The target is an archaeal DUF1805 domain-containing protein, possibly just one domain of it.

Target sequence: MIQIENLSVEGEIYTGIKIDTKPAPIVLITGKKGFLMCGYLNMEAADKTGASAVSISGVNTFDDLLNKDVVKISAKARESGVKEGMKGREALRFL

Starting minibinder: MNIRQLVIVFKMILEFLINHIDEDDEVFEDHMEEFKKRLSRRFNEFVIANNQDPKEARRIARELERQLRKILKEAAEKFRAKRRRRRRRRRRAA

Folding the sequences together gives this model.
């Protein structure tokens, strides 16, 4: 199943994308210029496109992306001020 | 909604799926075409639900479909190239 939804995060509207894969789903939330992504997706690919992206591990839902710690950060996201240990919702403002 | 941002995201998703699909050669292109159709349908439904202007909604949907078709074509060529390299390696090992 493929879900594409509006998500309200701290008064801003973002787009959530979830694809039911096994053993865990692909989950993303798009920001203005970048995105939060699950640990399945390749950070090197994000860097090649110049995307502002962060990776969060162990996620099954959009809430997991928002409430868990950033563990990988693309070069562009780090330039914008994102740091490891931020929650996904905190990082989203820079993306 | 930023179409460029969505294209980047969908490209990354397709690349992940291509690298983790353990299907034989005969079904790969059909599976990816079906996935593209499902993705396009969900995106069209989302765009229509979130735009008051049907003309703008159709324009956005057409542009995404164009970009997804391009991405799928590139992915199919990469998959065929990987398959050709596997066949050559098997022949050398035999």

Every structure here is a model, and every gain, loss or tie is a computed estimate rather than a measurement.

The first design put tryptophan in place of Met12, on the binder's first helix, and the predicted effect was strongly negative. Methionine had rested against target Phe35, Met37 and Ala46, whereas the mutant could not be placed reliably on the target. A rigid indole was probably too bulky for a space that suited a flexible chain. The starting design remained the incumbent.

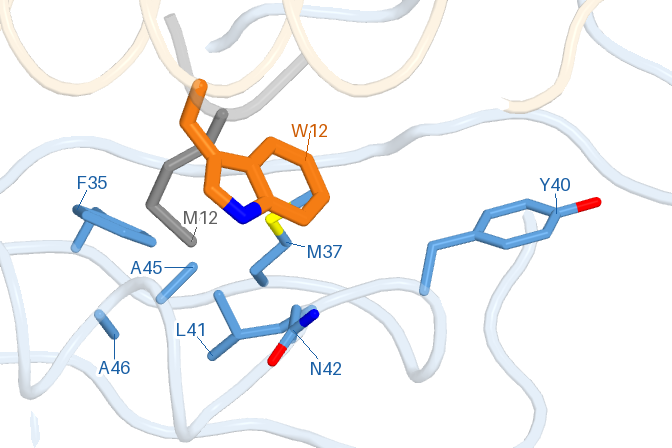
Tryptophan in place of Met12 near target Phe35, Met37 and Ala46, with the old side chain gray, the new one orange and target residues blue. Only one of the repeated predictions is pictured each time, with dashes for its possible hydrogen bonds; the text counts only contacts that most of the models share.

Tyrosine in place of Ile8 in the first helix, with isoleucine in place of Phe35 in the second, ranked worse and was dropped. Ile8 had touched target Phe35, while the binder's own Phe35 had covered target Ile2 and Ile19. The new binding arrangement was too uncertain to interpret, so neither mutation could be singled out.

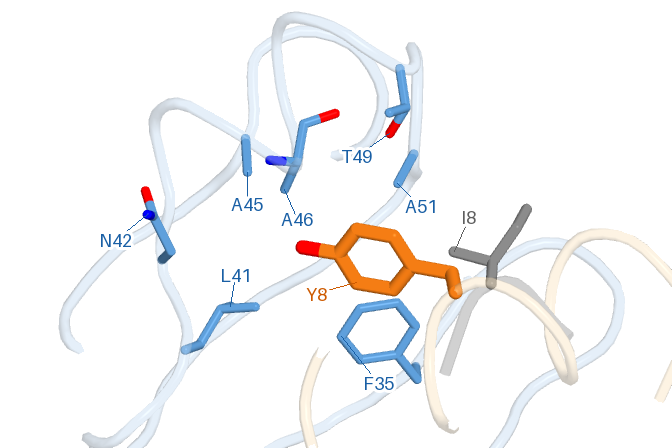
Tyrosine in place of Ile8, with target Phe35, Thr49 and Ala51 nearby.

Next came isoleucine in place of Val9 and leucine in place of Met12, a pair that was superior by the score and became the incumbent. Ile9 kept valine's contacts with target Leu28 and Phe35 and also reached Ile17, which binder Phe10 stopped touching. Leu12 gave up target Met37 but kept Phe35 and Ala46 and added Leu41 and Ala45. Binder Gln5 and Glu15 also gained hydrogen bonds, to the target's Gly31 backbone and Asn42 respectively. Branched aliphatic chains seemed to fit this greasy surface well, though the credit could not be divided.

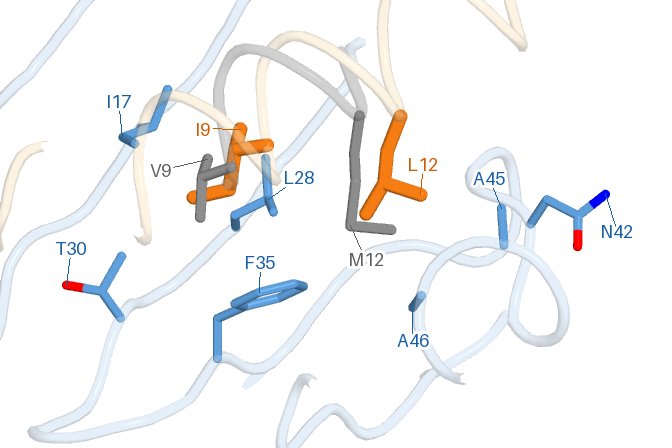
Isoleucine in place of Val9 and leucine in place of Met12, among target Ile17, Leu28, Phe35, Ala45 and Ala46.

With glutamine in place of Ile21, in the loop after the binder's first helix, the predicted effect was positive. Isoleucine had made no lasting contact, but glutamine lay against target Thr21 and hydrogen-bonded to the backbone of Lys22. An amide plausibly made better use of this polar edge than a hydrocarbon could. The mutation was carried forward.

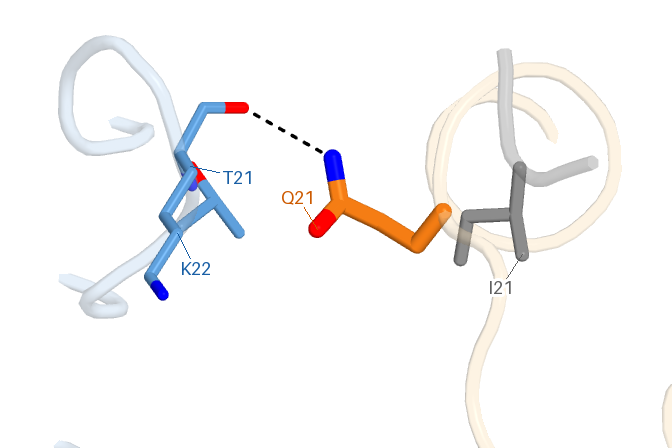
Glutamine in place of Ile21, beside target Thr21 and Lys22.

Valine in place of Leu17, in the first helix, ranked worse. Leucine had only grazed target Thr21 and Ile26, yet the shorter valine lost even that, and binder Gln21 lost its hold on the target loop. Leucine may have supported that corner, and it also favors a helix more than valine does. Leu17 stayed.

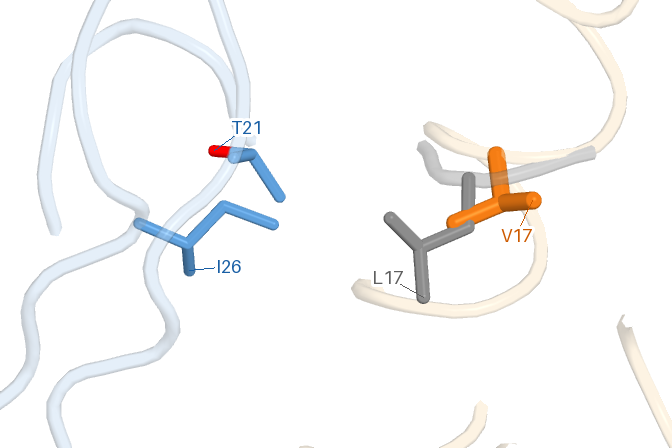
Valine in place of Leu17, near target Thr21 and Ile26.

A design with tyrosine in place of Phe16 was inferior by the score and was set aside. The ring, also on the first helix, still met target Ile26 and Tyr40 and additionally touched Leu41. However, binder Ile13 lost target Leu41, and binder Gln21 lost both its packing and its hydrogen bond. The cost may have come from these neighboring shifts more than from the ring's own fit.

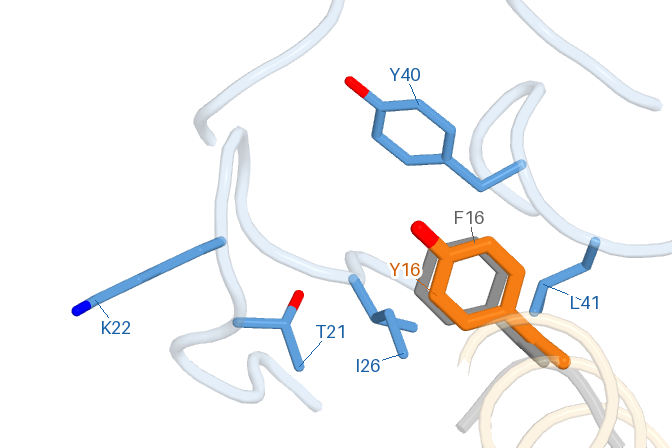
Tyrosine in place of Phe16, with target Ile26, Tyr40 and Leu41.

Arginine in place of Gln5 and lysine in place of Arg38 together had a strongly negative predicted effect. Gln5, early in the first helix, had hydrogen-bonded to the backbones of target Gly31 and Gly34. Arginine kept the Gly31 bond but traded Gly34 for Lys32, bringing a positive charge to a loop already carrying lysines. On the second helix, Lys38 merely brushed target Ile2, whose backbone Arg38 had bonded. Either change could have done the damage, and neither was kept.

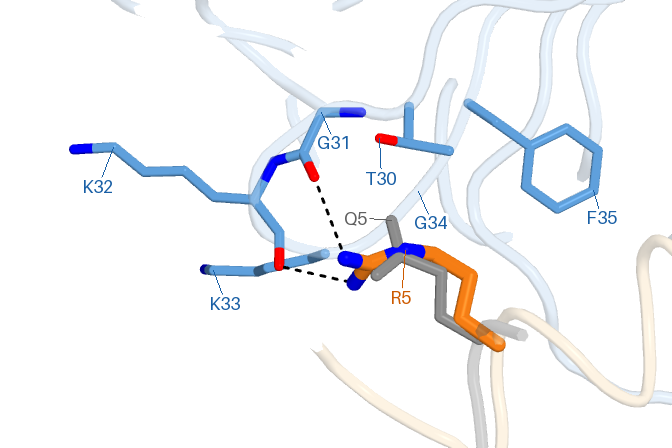
Arginine in place of Gln5, against the target stretch from Thr30 to Phe35.

Histidine in place of Arg42, on the second helix, ranked better and gave a new incumbent. Arginine had leaned on target Ile4 and hydrogen-bonded to Asn6. Histidine preserved both interactions and added packing and a hydrogen bond with target Thr15. Its compact polar ring appeared well suited to strands that mix hydrophobic and hydrogen-bonding side chains.

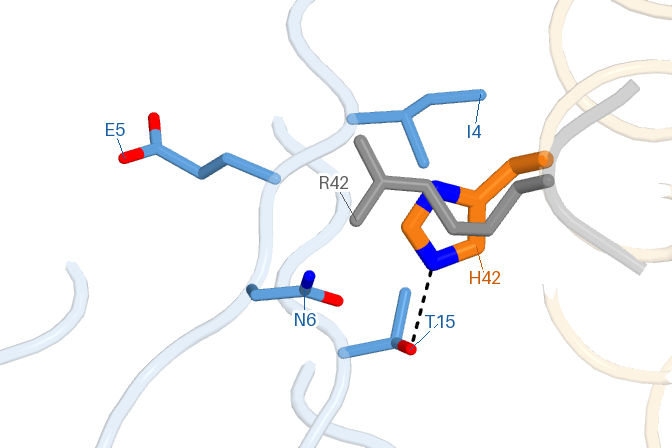
Histidine in place of Arg42, facing target Ile4, Asn6 and Thr15.

The predicted effect of asparagine in place of Gln5 was negative, so glutamine was retained. Asparagine bonded to the backbone of target Lys33, but no longer packed against that residue or bonded to Gly31 and Gly34. Since the amide group was the same, the likely problem was a side chain one methylene too short.

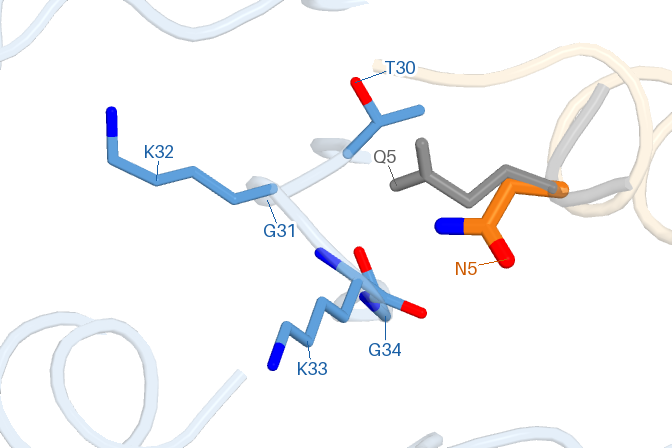
Asparagine in place of Gln5, beside target Gly31, Lys33 and Gly34.

Serine in place of Arg4, combined with valine in place of Phe35, ranked about level with the incumbent and was not adopted. Ser4, on the first helix, lost arginine's hydrogen bond to the target Thr49 backbone. Val35 held target Ile2 and Ile19 but let go of Ile4 and Ile17, which binder Arg38 and Leu39 respectively picked up. That compensation may explain why the smaller side chains were tolerated.

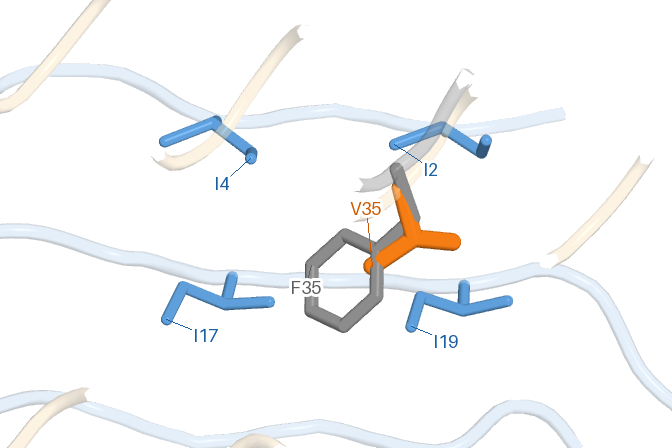
Valine in place of Phe35, near target Ile2, Ile4, Ile17 and Ile19.

Glutamate in place of Gln5 plus alanine in place of Glu34 proved far inferior by the score and was discarded. Glu5 still lay against target Lys33 but formed neither glycine hydrogen bond, as would be expected if those bonds needed a donor, which a carboxylate lacks. Ala34, on the second helix, lost glutamate's contact with target Ile2, and binder Glu15 lost its bond to target Asn42. The share of each mutation was unresolved.

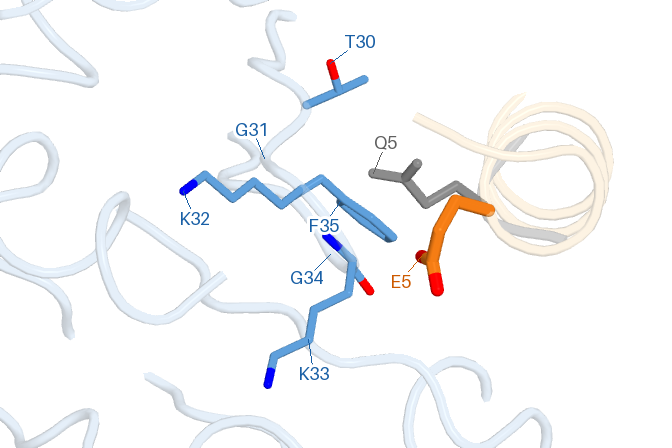
Glutamate in place of Gln5, by target Gly31, Lys33 and Gly34.

Asparagine in place of Gln5 was then paired with lysine in place of Glu34, and this design ranked worse. Asn5 again swapped the glycine bonds for one to the target Lys33 backbone, while Lys34 only skimmed target Ile2. Asparagine alone had already been unfavorable, so the result said little about lysine. The incumbent stood.

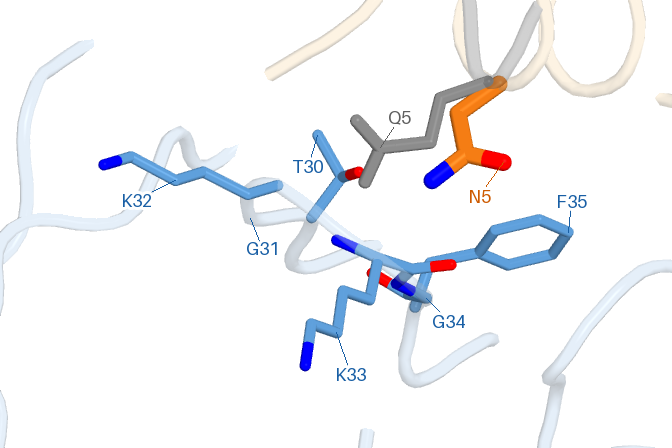
Asparagine in place of Gln5, with target Gly31, Lys33 and Gly34 alongside.

For isoleucine in place of His31 and leucine in place of Phe35, both on the second helix, the predicted effect was positive, and both were kept. His31 had been in faint contact with target Ile2, and Ile31 lightly touched both Ile2 and Ile19. Leu35 retained target Ile2 and Ile19 while giving up Ile4 and Ile17, so the mutated residues' own contacts hardly explained the gain. Elsewhere, binder Leu12 gained target Leu41, binder Ile13 gained Leu28 and binder Met1 gained Thr15. The aliphatic pair may have let the whole binder settle more closely.

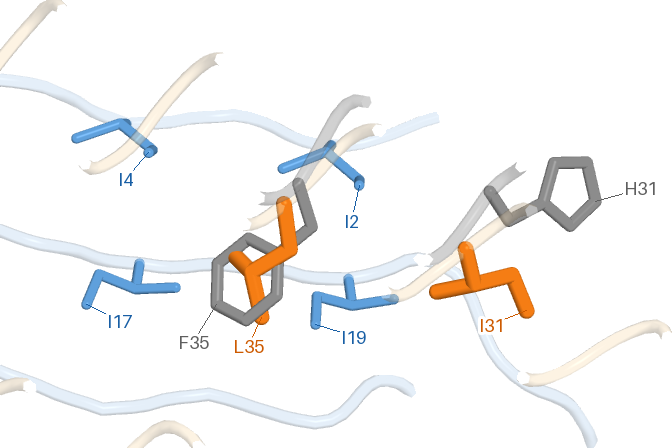
Isoleucine in place of His31 and leucine in place of Phe35, near target Ile2, Ile4, Ile17 and Ile19.

Tryptophan in place of Gln5 ranked far worse and was rejected. The indole packed against target Lys33, Gly34 and Ala51, but the hydrogen bonds moved from the Gly31 and Gly34 backbones to those of Lys32 and Lys33. Binder Ile8 and Glu15 also lost their packing with target Ala51 and Asn42 respectively, suggesting that the bulk disturbed the first helix's seating.

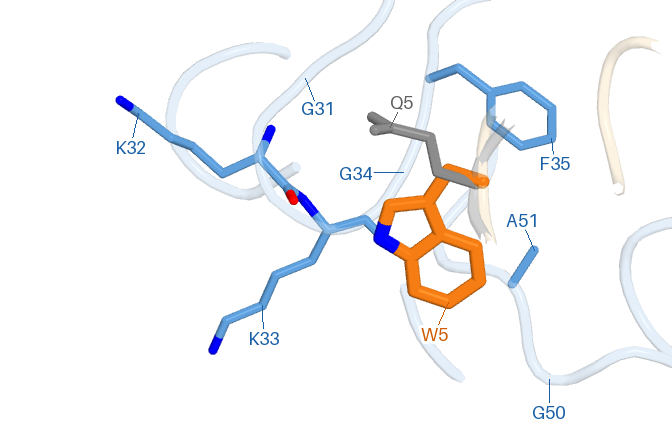
Tryptophan in place of Gln5, among target residues Gly31 to Phe35, Gly50 and Ala51.

Tyrosine in place of Phe16, tried again on the newer incumbent, had an essentially neutral predicted effect. Both rings touched target Ile26, Tyr40 and Leu41, and this time the surrounding contacts were unchanged. The hydroxyl's cost apparently depended on the rest of the binder, but it helped in neither setting, and phenylalanine stayed.

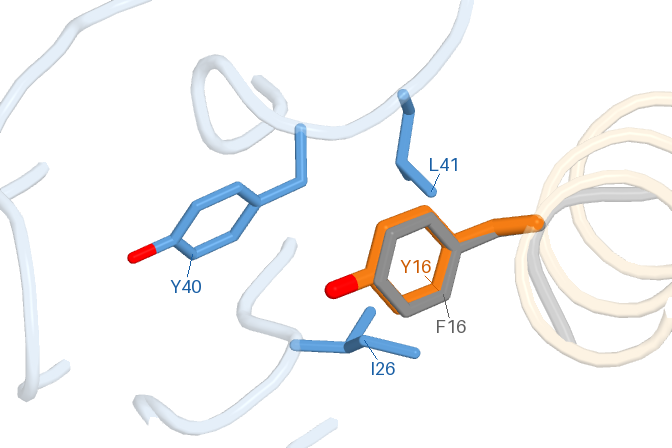
Tyrosine in place of Phe16, next to target Ile26, Tyr40 and Leu41.

A design carrying threonine in place of Ile13 was far inferior by the score. From the middle of the first helix, isoleucine had nestled against target Ile19, Ile26 and Leu28, while threonine made only glancing contact with these and Met37. It probably left the hydrophobic patch underfilled and placed a hydroxyl where there was no good partner. Ile13 was retained.

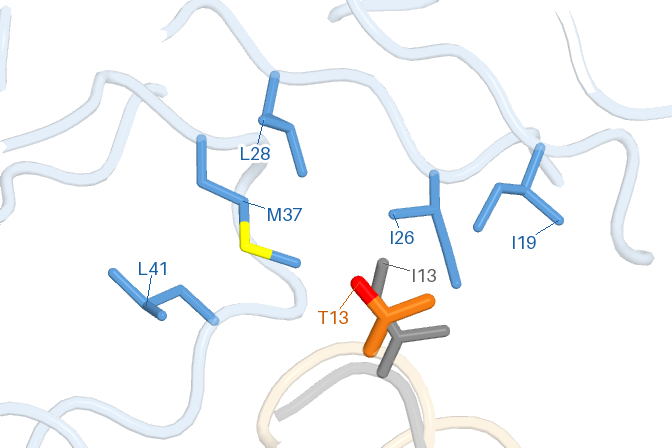
Threonine in place of Ile13, over target Ile19, Ile26, Leu28 and Met37.

Glutamine in place of Glu45 left the ranking about the same. Neither side chain at this second-helix position engaged the target consistently, so removing the charge probably mattered little. The incumbent was unchanged.

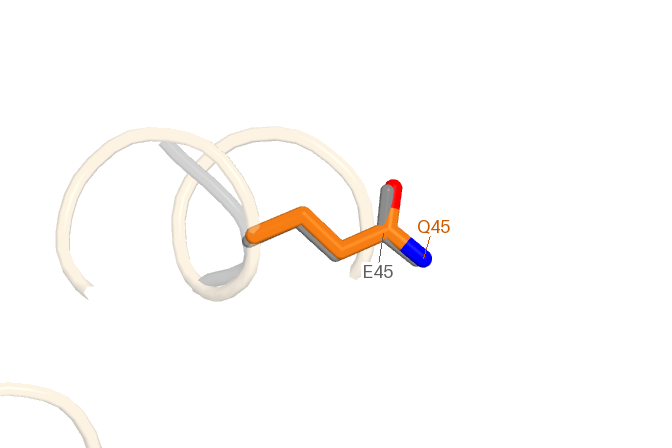
Glutamine in place of Glu45, with no target residue close enough to be drawn.

The best design overall carried Ile9, Leu12, Gln21, Ile31, Leu35 and His42. It ranked far better than the start, and its interface was predicted with confidence.

Final sequence: MNIRQLVIIFKLILEFLINHQDEDDEVFEDIMEELKKRLSRHFNEFVIANNQDPKEARRIARELERQLRKILKEAAEKFRAKRRRRRRRRRRAA

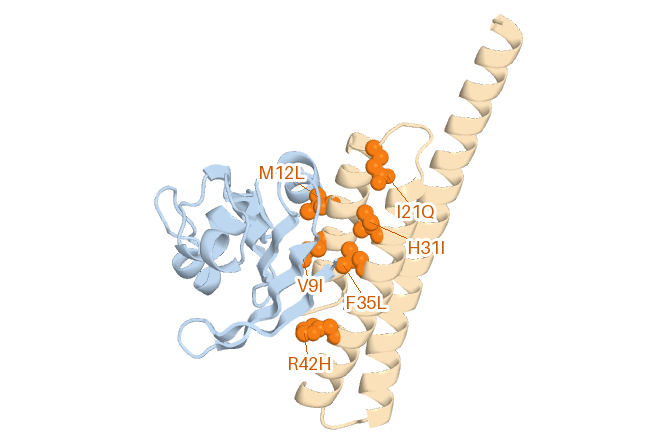
The whole final complex, with the target pale blue, the binder pale orange and the side chains that differ from the start as orange spheres.

For this target, the predictions favor a hydrophobic first-helix face built from medium-sized side chains. Binder Ile8, Ile9 and Leu12 gathered around target Phe35, Ile13 covered target Ile19, Ile26 and Leu28, and Phe16 lay against target Ile26, Tyr40 and Leu41. On the second helix, they favor aliphatic residues at 31 and 35, supported only as a pair, facing target Ile2 and Ile19.

Around that core, they favor polar groups with the right reach: Gln5 for the target's Gly31 and Gly34 backbones, and His42 for target Ile4 and Thr15. Binder Glu15 and Arg38 also bonded to target Asn42 and the Ile2 backbone respectively. Gln21 helped when introduced, although its contacts did not persist in the final model.

The predictions argue against tryptophan at binder position 12, threonine at 13 and valine at 17, and show no benefit from tyrosine at 16. They also argue for leaving Gln5 alone, since every design that replaced it lost the hydrogen bond to target Gly34 and ranked worse.